# A nanobody against a Paenibacillus flavodoxin-like protein

The nanobody covered a largely helical surface of a flavodoxin-like domain-containing protein from Paenibacillus. Nonpolar side chains formed a patch there, with charged residues around its edge. All structures were computed, and each swap's effect on binding was calculated rather than measured.

Target sequence: MITKAIYYFSLTGKTAALVEDINQQDFPVIRLNNKDPKQFEFGNEEVIVIGSPTYGRGVPPMYFKQIINELRSLTGRKIGLFGSGNTIYGEDFCGAIDTLEELLKQNNEIIFKYKFEGYPTDKVKNKFYEMLKLD

Starting nanobody: EVKLVESGGGLVQPGGSLRLSCAASGSISSFLFVGWYRQTPGKQRDLVADIIKGIGIDYGDSVKGRFTISRDNTKNTVYLQMNSLKPEDTAVYYCYGEDLRGVQYWGQGTQVTVSS

Co-folded model of the target and the binder:
């Protein structure tokens, strides 16, 4: 059995909405907003899925700085990335997950990167669920 | 190897403004962090401001609302606009960059002195 978890940060509810219906017995979901970033550690999961909103929604840069060493310590994992954004930002659309990809691909395998806009529809959610099947 | 060179420091009266520039000899677009620290004698370097690629900007508490960091990727340059300067802003200001692997690059520093 492949061990796996979703870790996400969400300020507007859009990122949280994408994962709200996931059966946590099948795929544990950890909200980073509820963790002390100075003490946070990823688990030992083989598959780690990370969700983040884009810049400009009050995402605290200080939170990212407080977990950067933990992010850099990830090695040998399969990484999924997902994030909400707004196309009005152009090249910064979901910029946080592009940065996470650049950071994490050095020592890990990026298995998907999923960008969505607005509050997720059923179509958006179902596409995300297909990526999580990981086979 | 990337080199960082600061300019724009000097002497200014309280309430005045200065604009610092940091020119890089290589591409700064690949840096995870790029920005400014400052140091007074006998103390550790303190964050003034940095830009975190794809994430946002972080300001030190004492400079929020008075200082603005920006960058021009076509010129490989980072700027610090310092307004409403106070005597406690007196320090050596260092340009700073950190790549994806955590390798840090520091400039030689430029003195800013705020004195009546």
């Amino acid at each position: 059995m492949i061990t796996k978890a979703i870790y996400y940060f969400s300020l507007t509810g859009k990122t949280a909405a994408l994962v709200e219906d996931i059966n946590q017995q099948d795929f544990p979901v950890i909200r980073l907003n509820n963790k002390d970033p100075k003490q946070f550690e990823f688990g030992n999961e083989e598959v780690i899925v990370i969700g983040s909103p884009t810049y400009g929604r009050g995402v605290p840069p200080m939170y990212f700085k407080q977990i950067i060493n933990e992010l850099r310590s990830l090695t040998g994992r399969k990484i999924g990335l997902f994030g909400s954004g707004n196309t009005i930002y152009g090249e910064d659309f979901c910029g946080a997950i592009d940065t996470l990809e650049e950071l994490l691909k050095q020592n890990n395998e990026i298995i998907f990167k999923y960008k969505f806009e607005g509050y997720p529809t059923d179509k958006v959610k179902n596409k995300f669920y297909e990526m999580l099947k990981l086979d | 190897e990337v080199k960082l060179v600061e300019s724009g420091g000097g002497l200014v009266q309280p309430g005045g403004s200065l604009r610092l520039s940091c020119a890089a000899s290589g591409s700064i677009s690949s840096f995870l962090f790029v920005g400014w620290y400052r140091q007074t004698p006998g103390k550790q370097r303190d964050l003034v401001a940095d830009i975190i690629k794809g994430i946002g900007i972080d300001y030190g508490d004492s400079v929020k609302g008075r200082f603005t960091i920006s960058r021009d990727n076509t010129k490989n340059t980072v700027y610090l606009q310092m307004n409403s300067l106070k005597p406690e802003d007196t320090a050596v200001y260092y340009c700073y960059g950190e790549d994806l692997r955590g390798v840090q690059y520091w400039g030689q520093g430029t003195q800013v002195t705020v004195s009546s």

Numbering runs sequentially along each chain and follows no antibody scheme. The target's patch comprised P61, F64, I68, A96 and L103, bordered by K65, R72 and E102. All three of the binder's variable loops, CDR1 to CDR3, reached it. Every trial began from the current lead, initially the starting nanobody.

## Trial 1: L to I at position 32, G to L at position 102

The binder's L32, in CDR1, rested against target F64 and I68, while its G102, in CDR3, grazed target R72. The variant ranked far lower and had no reliable pose. Branching nearer the backbone at 32, or added bulk at 102, may have spoiled the fit.

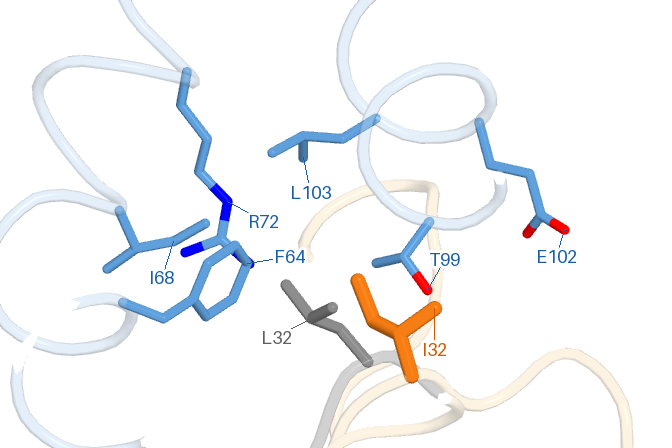
L to I at position 32 overlaid on the earlier pose near target F64 and I68, with the old side chain gray, the new one orange and target residues blue. Each close-up shows one of several predicted models, with close polar atoms joined by dashes; the text counts only contacts that most of the models share.

## Trial 2: K to Y at position 53, I to S at position 55

In CDR2, K53 formed a salt bridge with target E102 and a backbone hydrogen bond to target T99. Binder I55 lay against target F64 and A96. The swaps were predicted to be very damaging, and the binder's placement became uncertain. Losing a positive charge, a nonpolar contact or both could explain this.

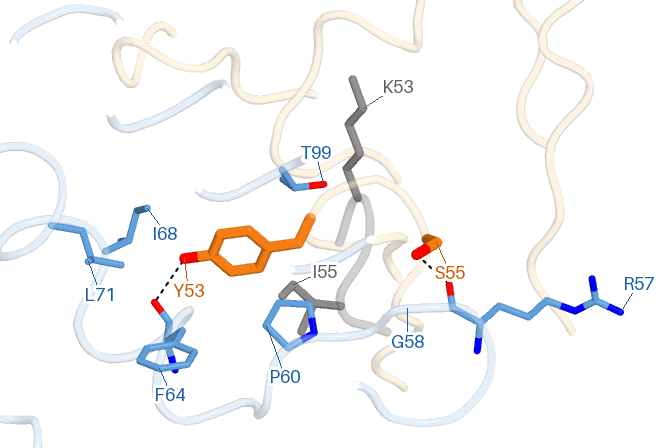
K to Y at position 53 and I to S at position 55, with target F64, I68 and T99.

## Trial 3: I to P at position 52, G to F at position 102

I52 of CDR2 contacted target P61, F64 and K65, and binder G102 skimmed target R72. This design ranked much worse, with no dependable binding position. Proline may have distorted CDR2, or the aromatic ring may have crowded CDR3.

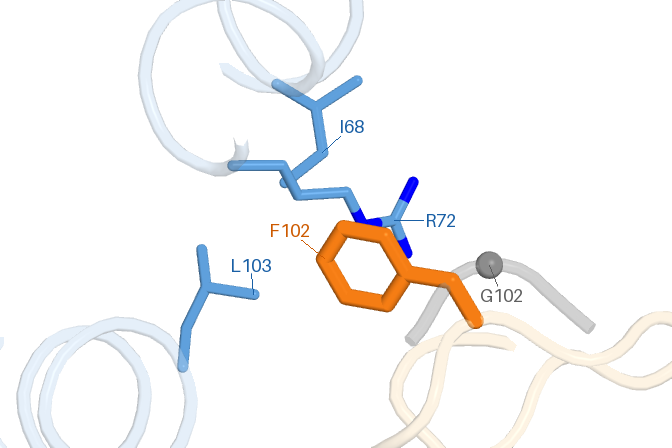
G to F at position 102 overlaid on the earlier pose, near target I68, R72 and L103.

## Trial 4: K to R at position 53, D to N at position 58

Binder K53 paired with target E102. Also in CDR2, D58 leaned on target P61 and K65, forming a salt bridge with the latter. Together the swaps were predicted to improve binding, and both were carried into the current lead.

R53 kept the salt bridge and the backbone bond to target T99. N58 gave up target K65 but contacted P61 and M62, hydrogen bonding to the M62 backbone. Binder I52 also lost touch with target K65. The neutral amide may have suited this edge better than an acid, although arginine could equally have supplied the gain.

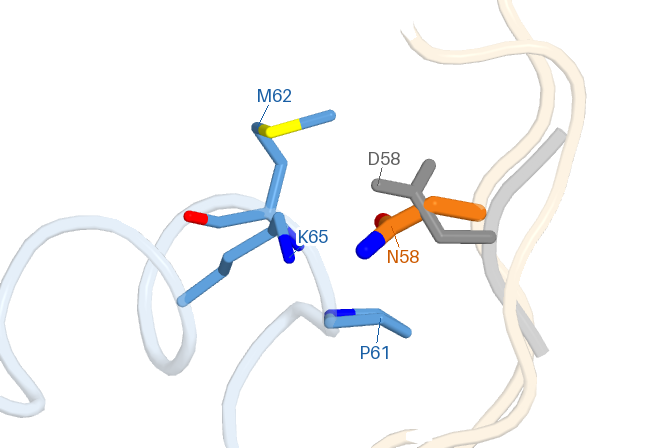
D to N at position 58, with target P61, M62 and K65.

## Trial 5: L to K at position 32, G to P at position 54

Binder L32 covered target F64 and I68, and G54 in CDR2 made a backbone-to-backbone hydrogen bond with target A96. The pair ranked far below the current lead and yielded no convincing complex. Lysine probably suited the nonpolar patch poorly, and proline, which lacks a backbone NH, may have disrupted the bond.

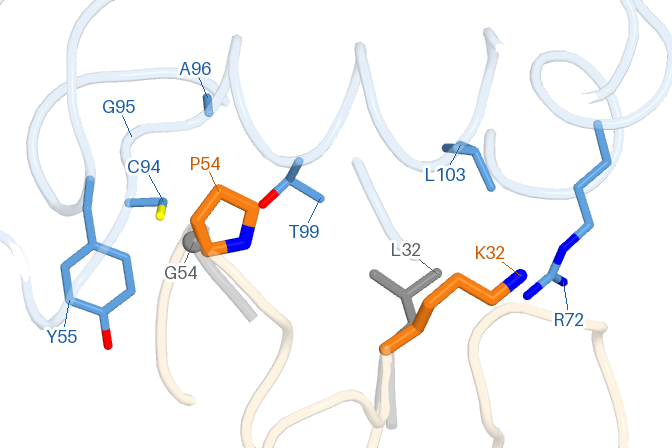
L to K at position 32 and G to P at position 54 overlaid on the earlier pose, near target A96, T99 and L103.

## Trial 6: F to R at position 33, L to E at position 100

F33 of CDR1 lay across target F64, K65 and I68. L100 of CDR3 contacted target E102 and L103 and made a backbone hydrogen bond to R72. The swaps were predicted to be severely harmful, leaving the pose unresolved. Each put a charge near a like charge on the target, arginine by K65 and glutamate by E102, so repulsion was plausible.

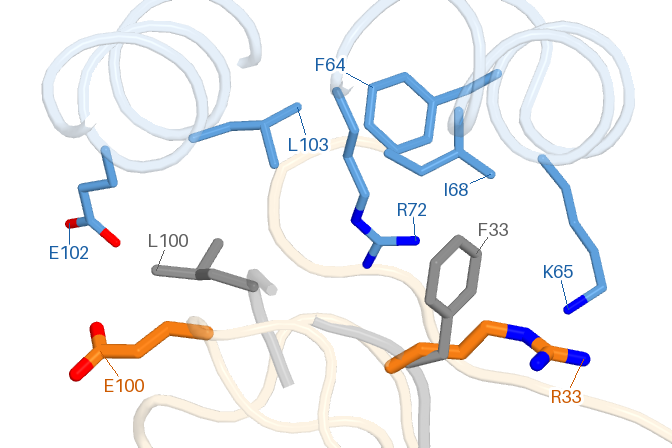
F to R at position 33 and L to E at position 100 overlaid on the earlier pose, near target F64, K65 and E102.

## Trial 7: L to V at position 100, G to F at position 102

Binder L100 reached target E102 and L103, while binder G102 lay at the fringe of target R72. The ranking fell sharply, and no trustworthy pose emerged. Valine may have been too short, or phenylalanine too large.

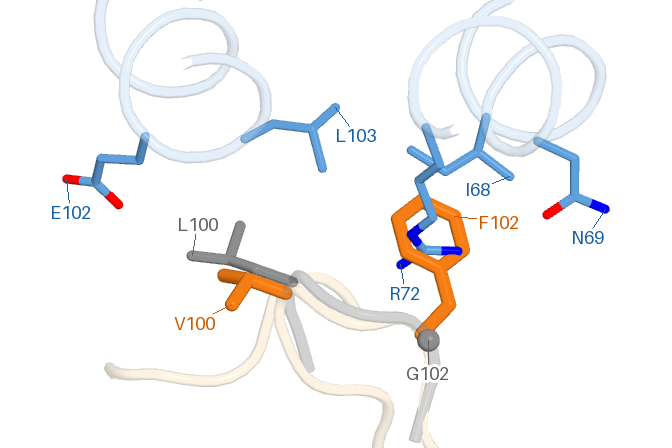
L to V at position 100 and G to F at position 102 overlaid on the earlier pose, near target R72 and L103.

## Trial 8: I to V at position 55, G to D at position 56

In CDR2, I55 nestled against target P61, F64 and A96, and G56 brushed target Y55 and P61. The variant ranked much lower and could not be placed with confidence. Trimming isoleucine may have loosened the packing, while aspartate may have restricted a loop that relied on glycine's flexibility.

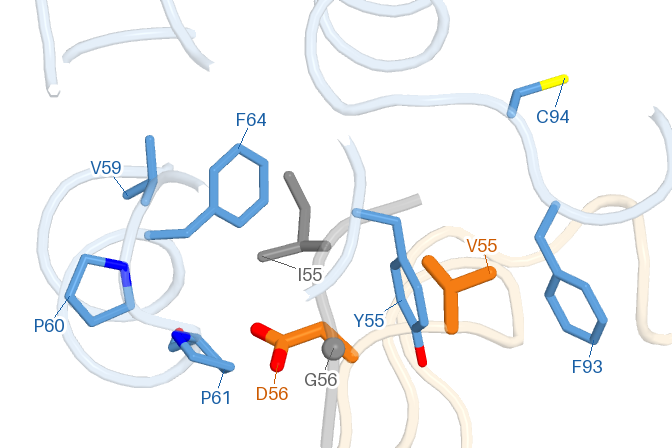
I to V at position 55 and G to D at position 56 overlaid on the earlier pose, near target Y55, P61 and F64.

## Trial 9: F to M at position 33, L to T at position 100

Binder F33 covered target F64, K65 and I68, and binder L100 met target E102 and L103. These swaps were predicted to impair binding greatly, and no clear pose remained. Losing a flat ring and shortening a nonpolar side chain could each have left the patch less well covered.

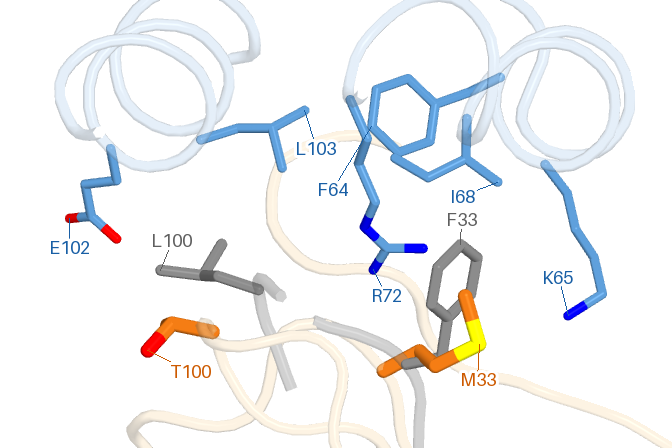
F to M at position 33 and L to T at position 100 overlaid on the earlier pose, near target F64, I68 and L103.

## Trial 10: G to P at position 54, D to F at position 99

Both old residues made backbone hydrogen bonds, binder G54 to target A96 and binder D99, in CDR3, to target R72. The design ranked far worse.

The binder shifted. Its F99 kept the R72 bond, but P54 lost the A96 bond and rested on target D98, T99 and E102. CDR2 gained contacts, including a backbone bond from its I57 to target R57. However, binder L32 and F33 both left target F64, and L32 also left I68. The new contacts apparently could not make up for uncovering the patch.

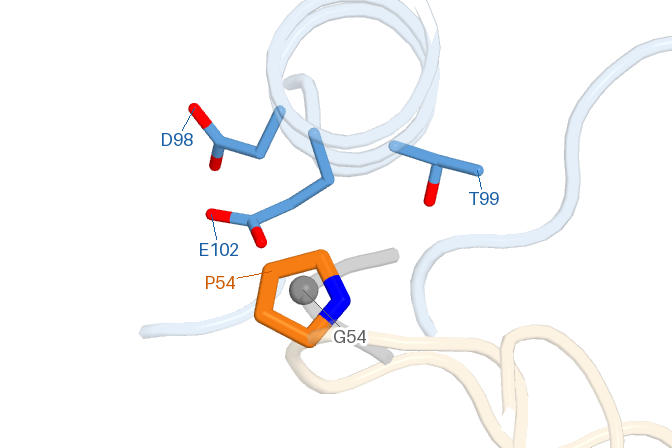
G to P at position 54 with target D98, T99 and E102, the old binder overlaid on the new pose.

## Trial 11: R to K at position 53, G to L at position 102

Binder R53 bonded to target T99 and E102, and binder G102 just reached target R72. The combination was predicted to be highly damaging and gave no credible pose. Lysine had formed the same bonds as arginine in the starting design, so leucine at 102 was the likelier cause.

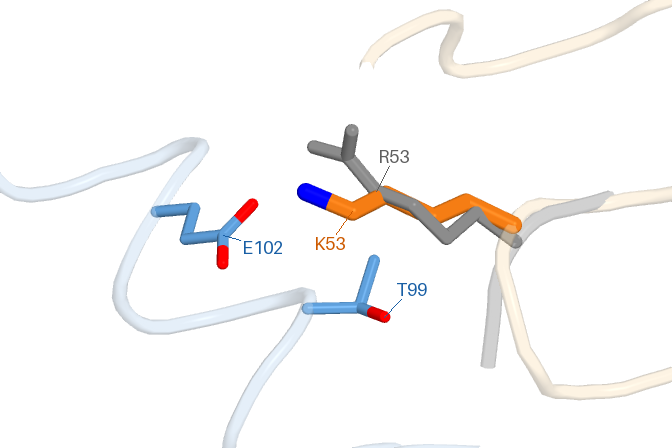
R to K at position 53 overlaid on the earlier pose, near target T99 and E102.

## Trial 12: R to S at position 101, G to Y at position 102

In CDR3, R101 hydrogen bonded to target Q106, and G102 grazed target R72. The variant ranked much worse, its position on the target uncertain. Serine may have been too short to reach Q106, and tyrosine again put bulk where there had been only glycine.

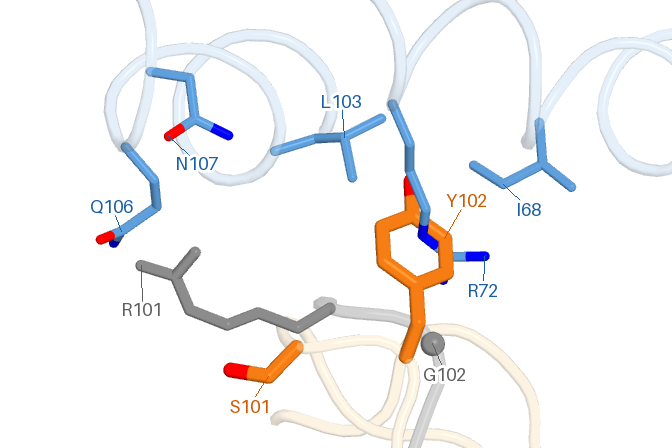
R to S at position 101 and G to Y at position 102 overlaid on the earlier pose, near target R72 and Q106.

## Trial 13: G to M at position 54, I to Y at position 57

Binder G54 held the backbone of target A96, while I57 of CDR2 lightly touched target Y55 and P61. This design ranked lower than the current lead.

M54 preserved the backbone bond and added contacts with target D92 and G95. Binder Y57 only brushed target P61, and binder I55 gained target T99. These contacts did not explain the decline, though replacing glycine may have strained the loop.

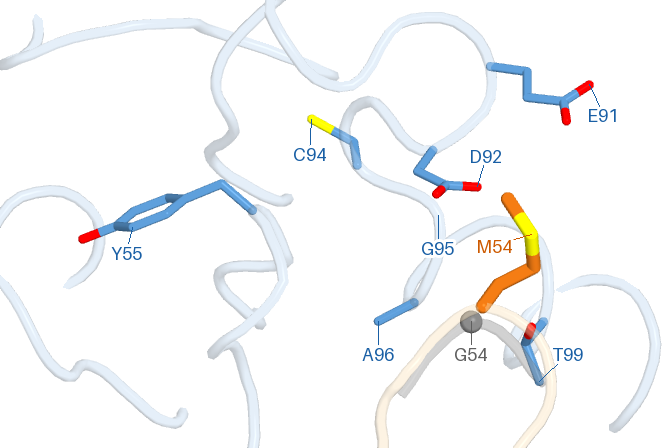
G to M at position 54, with target D92, G95 and A96.

## Trial 14: D to S at position 50, D to P at position 99

D50 of CDR2 formed a salt bridge with target K65, and binder D99 bonded through its backbone to target R72. The swaps were predicted to be very harmful, with no reliable complex. Serine removed a charge partner for K65, and proline may have reshaped CDR3.

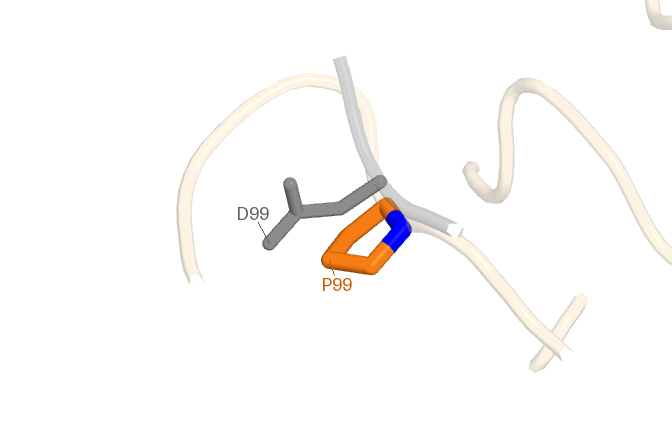
D to P at position 99 overlaid on the earlier pose, with no target residue near enough to draw.

## Trial 15: G to Q at position 54, N to S at position 58

Binder G54 bonded to target A96, while binder N58 contacted target P61 and M62 and bonded to the M62 backbone. The pair ranked far lower.

Q54 touched target G95 and hydrogen bonded to T99, but the A96 bond was gone. S58 only skimmed target P61, M62 and K65, although binder I52 regained K65. Loosening CDR2 at two points probably outweighed the additions.

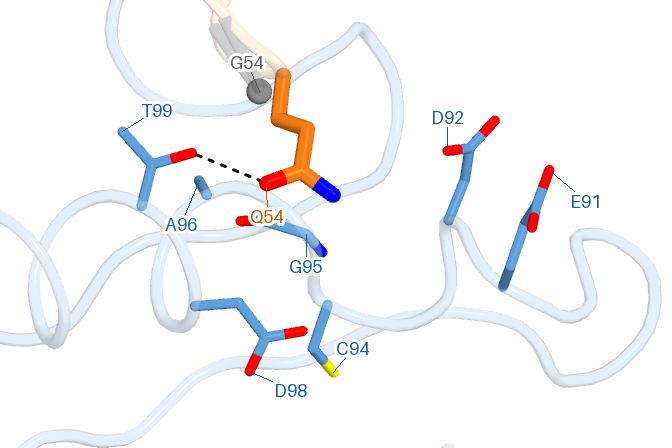
G to Q at position 54, with target G95, A96 and T99.

## Trial 16: N to L at position 58, L to M at position 100

Binder N58 met target P61 and M62, with a hydrogen bond to the latter. Binder L100 contacted target E102 and L103 and bonded to R72. The swaps were predicted to be advantageous, and both joined the current lead.

L58 lay against target M62 without a hydrogen bond, suggesting that nonpolar contact could serve there instead. M100 kept leucine's contacts and added a backbone hydrogen bond to target Q106. Its flexible, unbranched side chain may have let CDR3 settle more closely, but neither swap was tested alone.

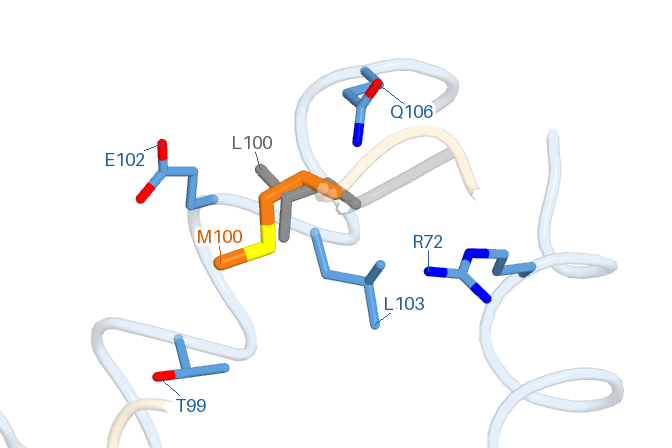
L to M at position 100, with target R72, E102, L103 and Q106.

## Trial 17: L to M at position 32, M to I at position 100

Binder L32 rested on target F64 and I68. Binder M100 contacted target E102 and L103 and bonded to R72 and Q106. The variant ranked worse.

M32 kept target F64 but exchanged I68 for T99 and L103. I100 retained the R72 bond, lost E102 and L103, and touched Q106 without bonding to it. Like valine and threonine, isoleucine branches next to the backbone, which may have fitted this site poorly. The swap at 32 could also have contributed.

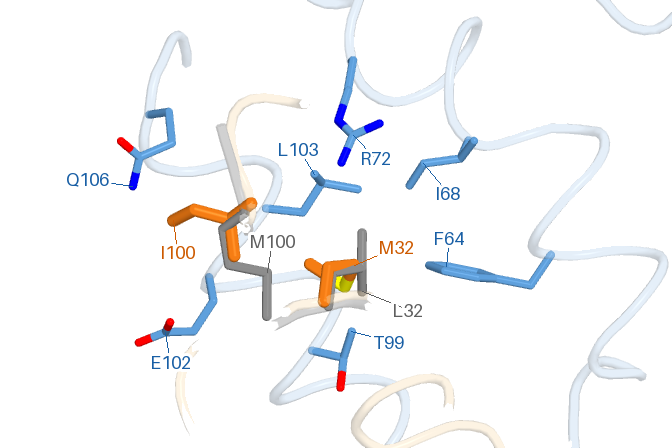
L to M at position 32 and M to I at position 100, with target F64, I68, L103 and Q106.

## What the target wants from a binder

The best design came from trial 16 and ranked higher than the start. It carried K to R at position 53, D to L at position 58 and L to M at position 100, and its predicted interface was moderately confident.

Final nanobody: EVKLVESGGGLVQPGGSLRLSCAASGSISSFLFVGWYRQTPGKQRDLVADIIRGIGILYGDSVKGRFTISRDNTKNTVYLQMNSLKPEDTAVYYCYGEDMRGVQYWGQGTQVTVSS

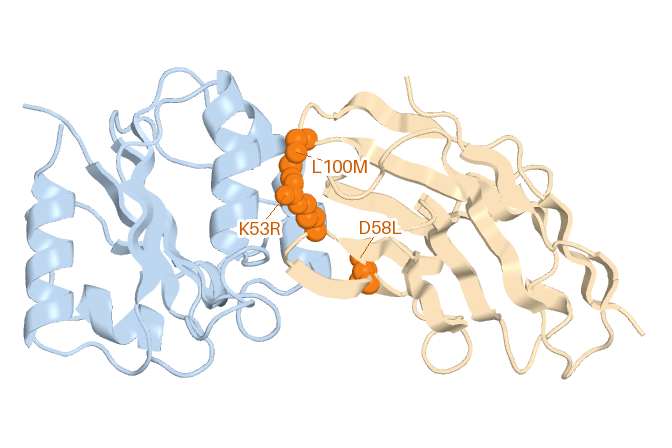
The final complex, with the target pale blue, the binder pale orange and side chains that differ from the start as orange spheres.

Because every trial combined two swaps, preferences at single positions remained inferences. The predictions favored a nonpolar core of binder L32, F33, I52 and I55 around target F64, extending to P61, I68 and A96. They favored methionine or leucine at binder position 100, against target L103, and leucine or asparagine at 58, beside target M62.

At the rim, the favored design set binder D50 and framework Y37 against target K65, and binder E98 against target R72. Backbone hydrogen bonds linked binder R53 to target T99, G54 to A96, and D99 and M100 to R72, with M100 also reaching Q106. Every lead had a positive residue at binder position 53, although its salt bridge with target E102 was absent from the final model.

The predictions argued against charged or smaller side chains in the core, prolines in the contacting loops, and branching next to the backbone at binder position 100. They also favored keeping the binder's glycines at 54 and 102, since every variant that replaced either ranked lower.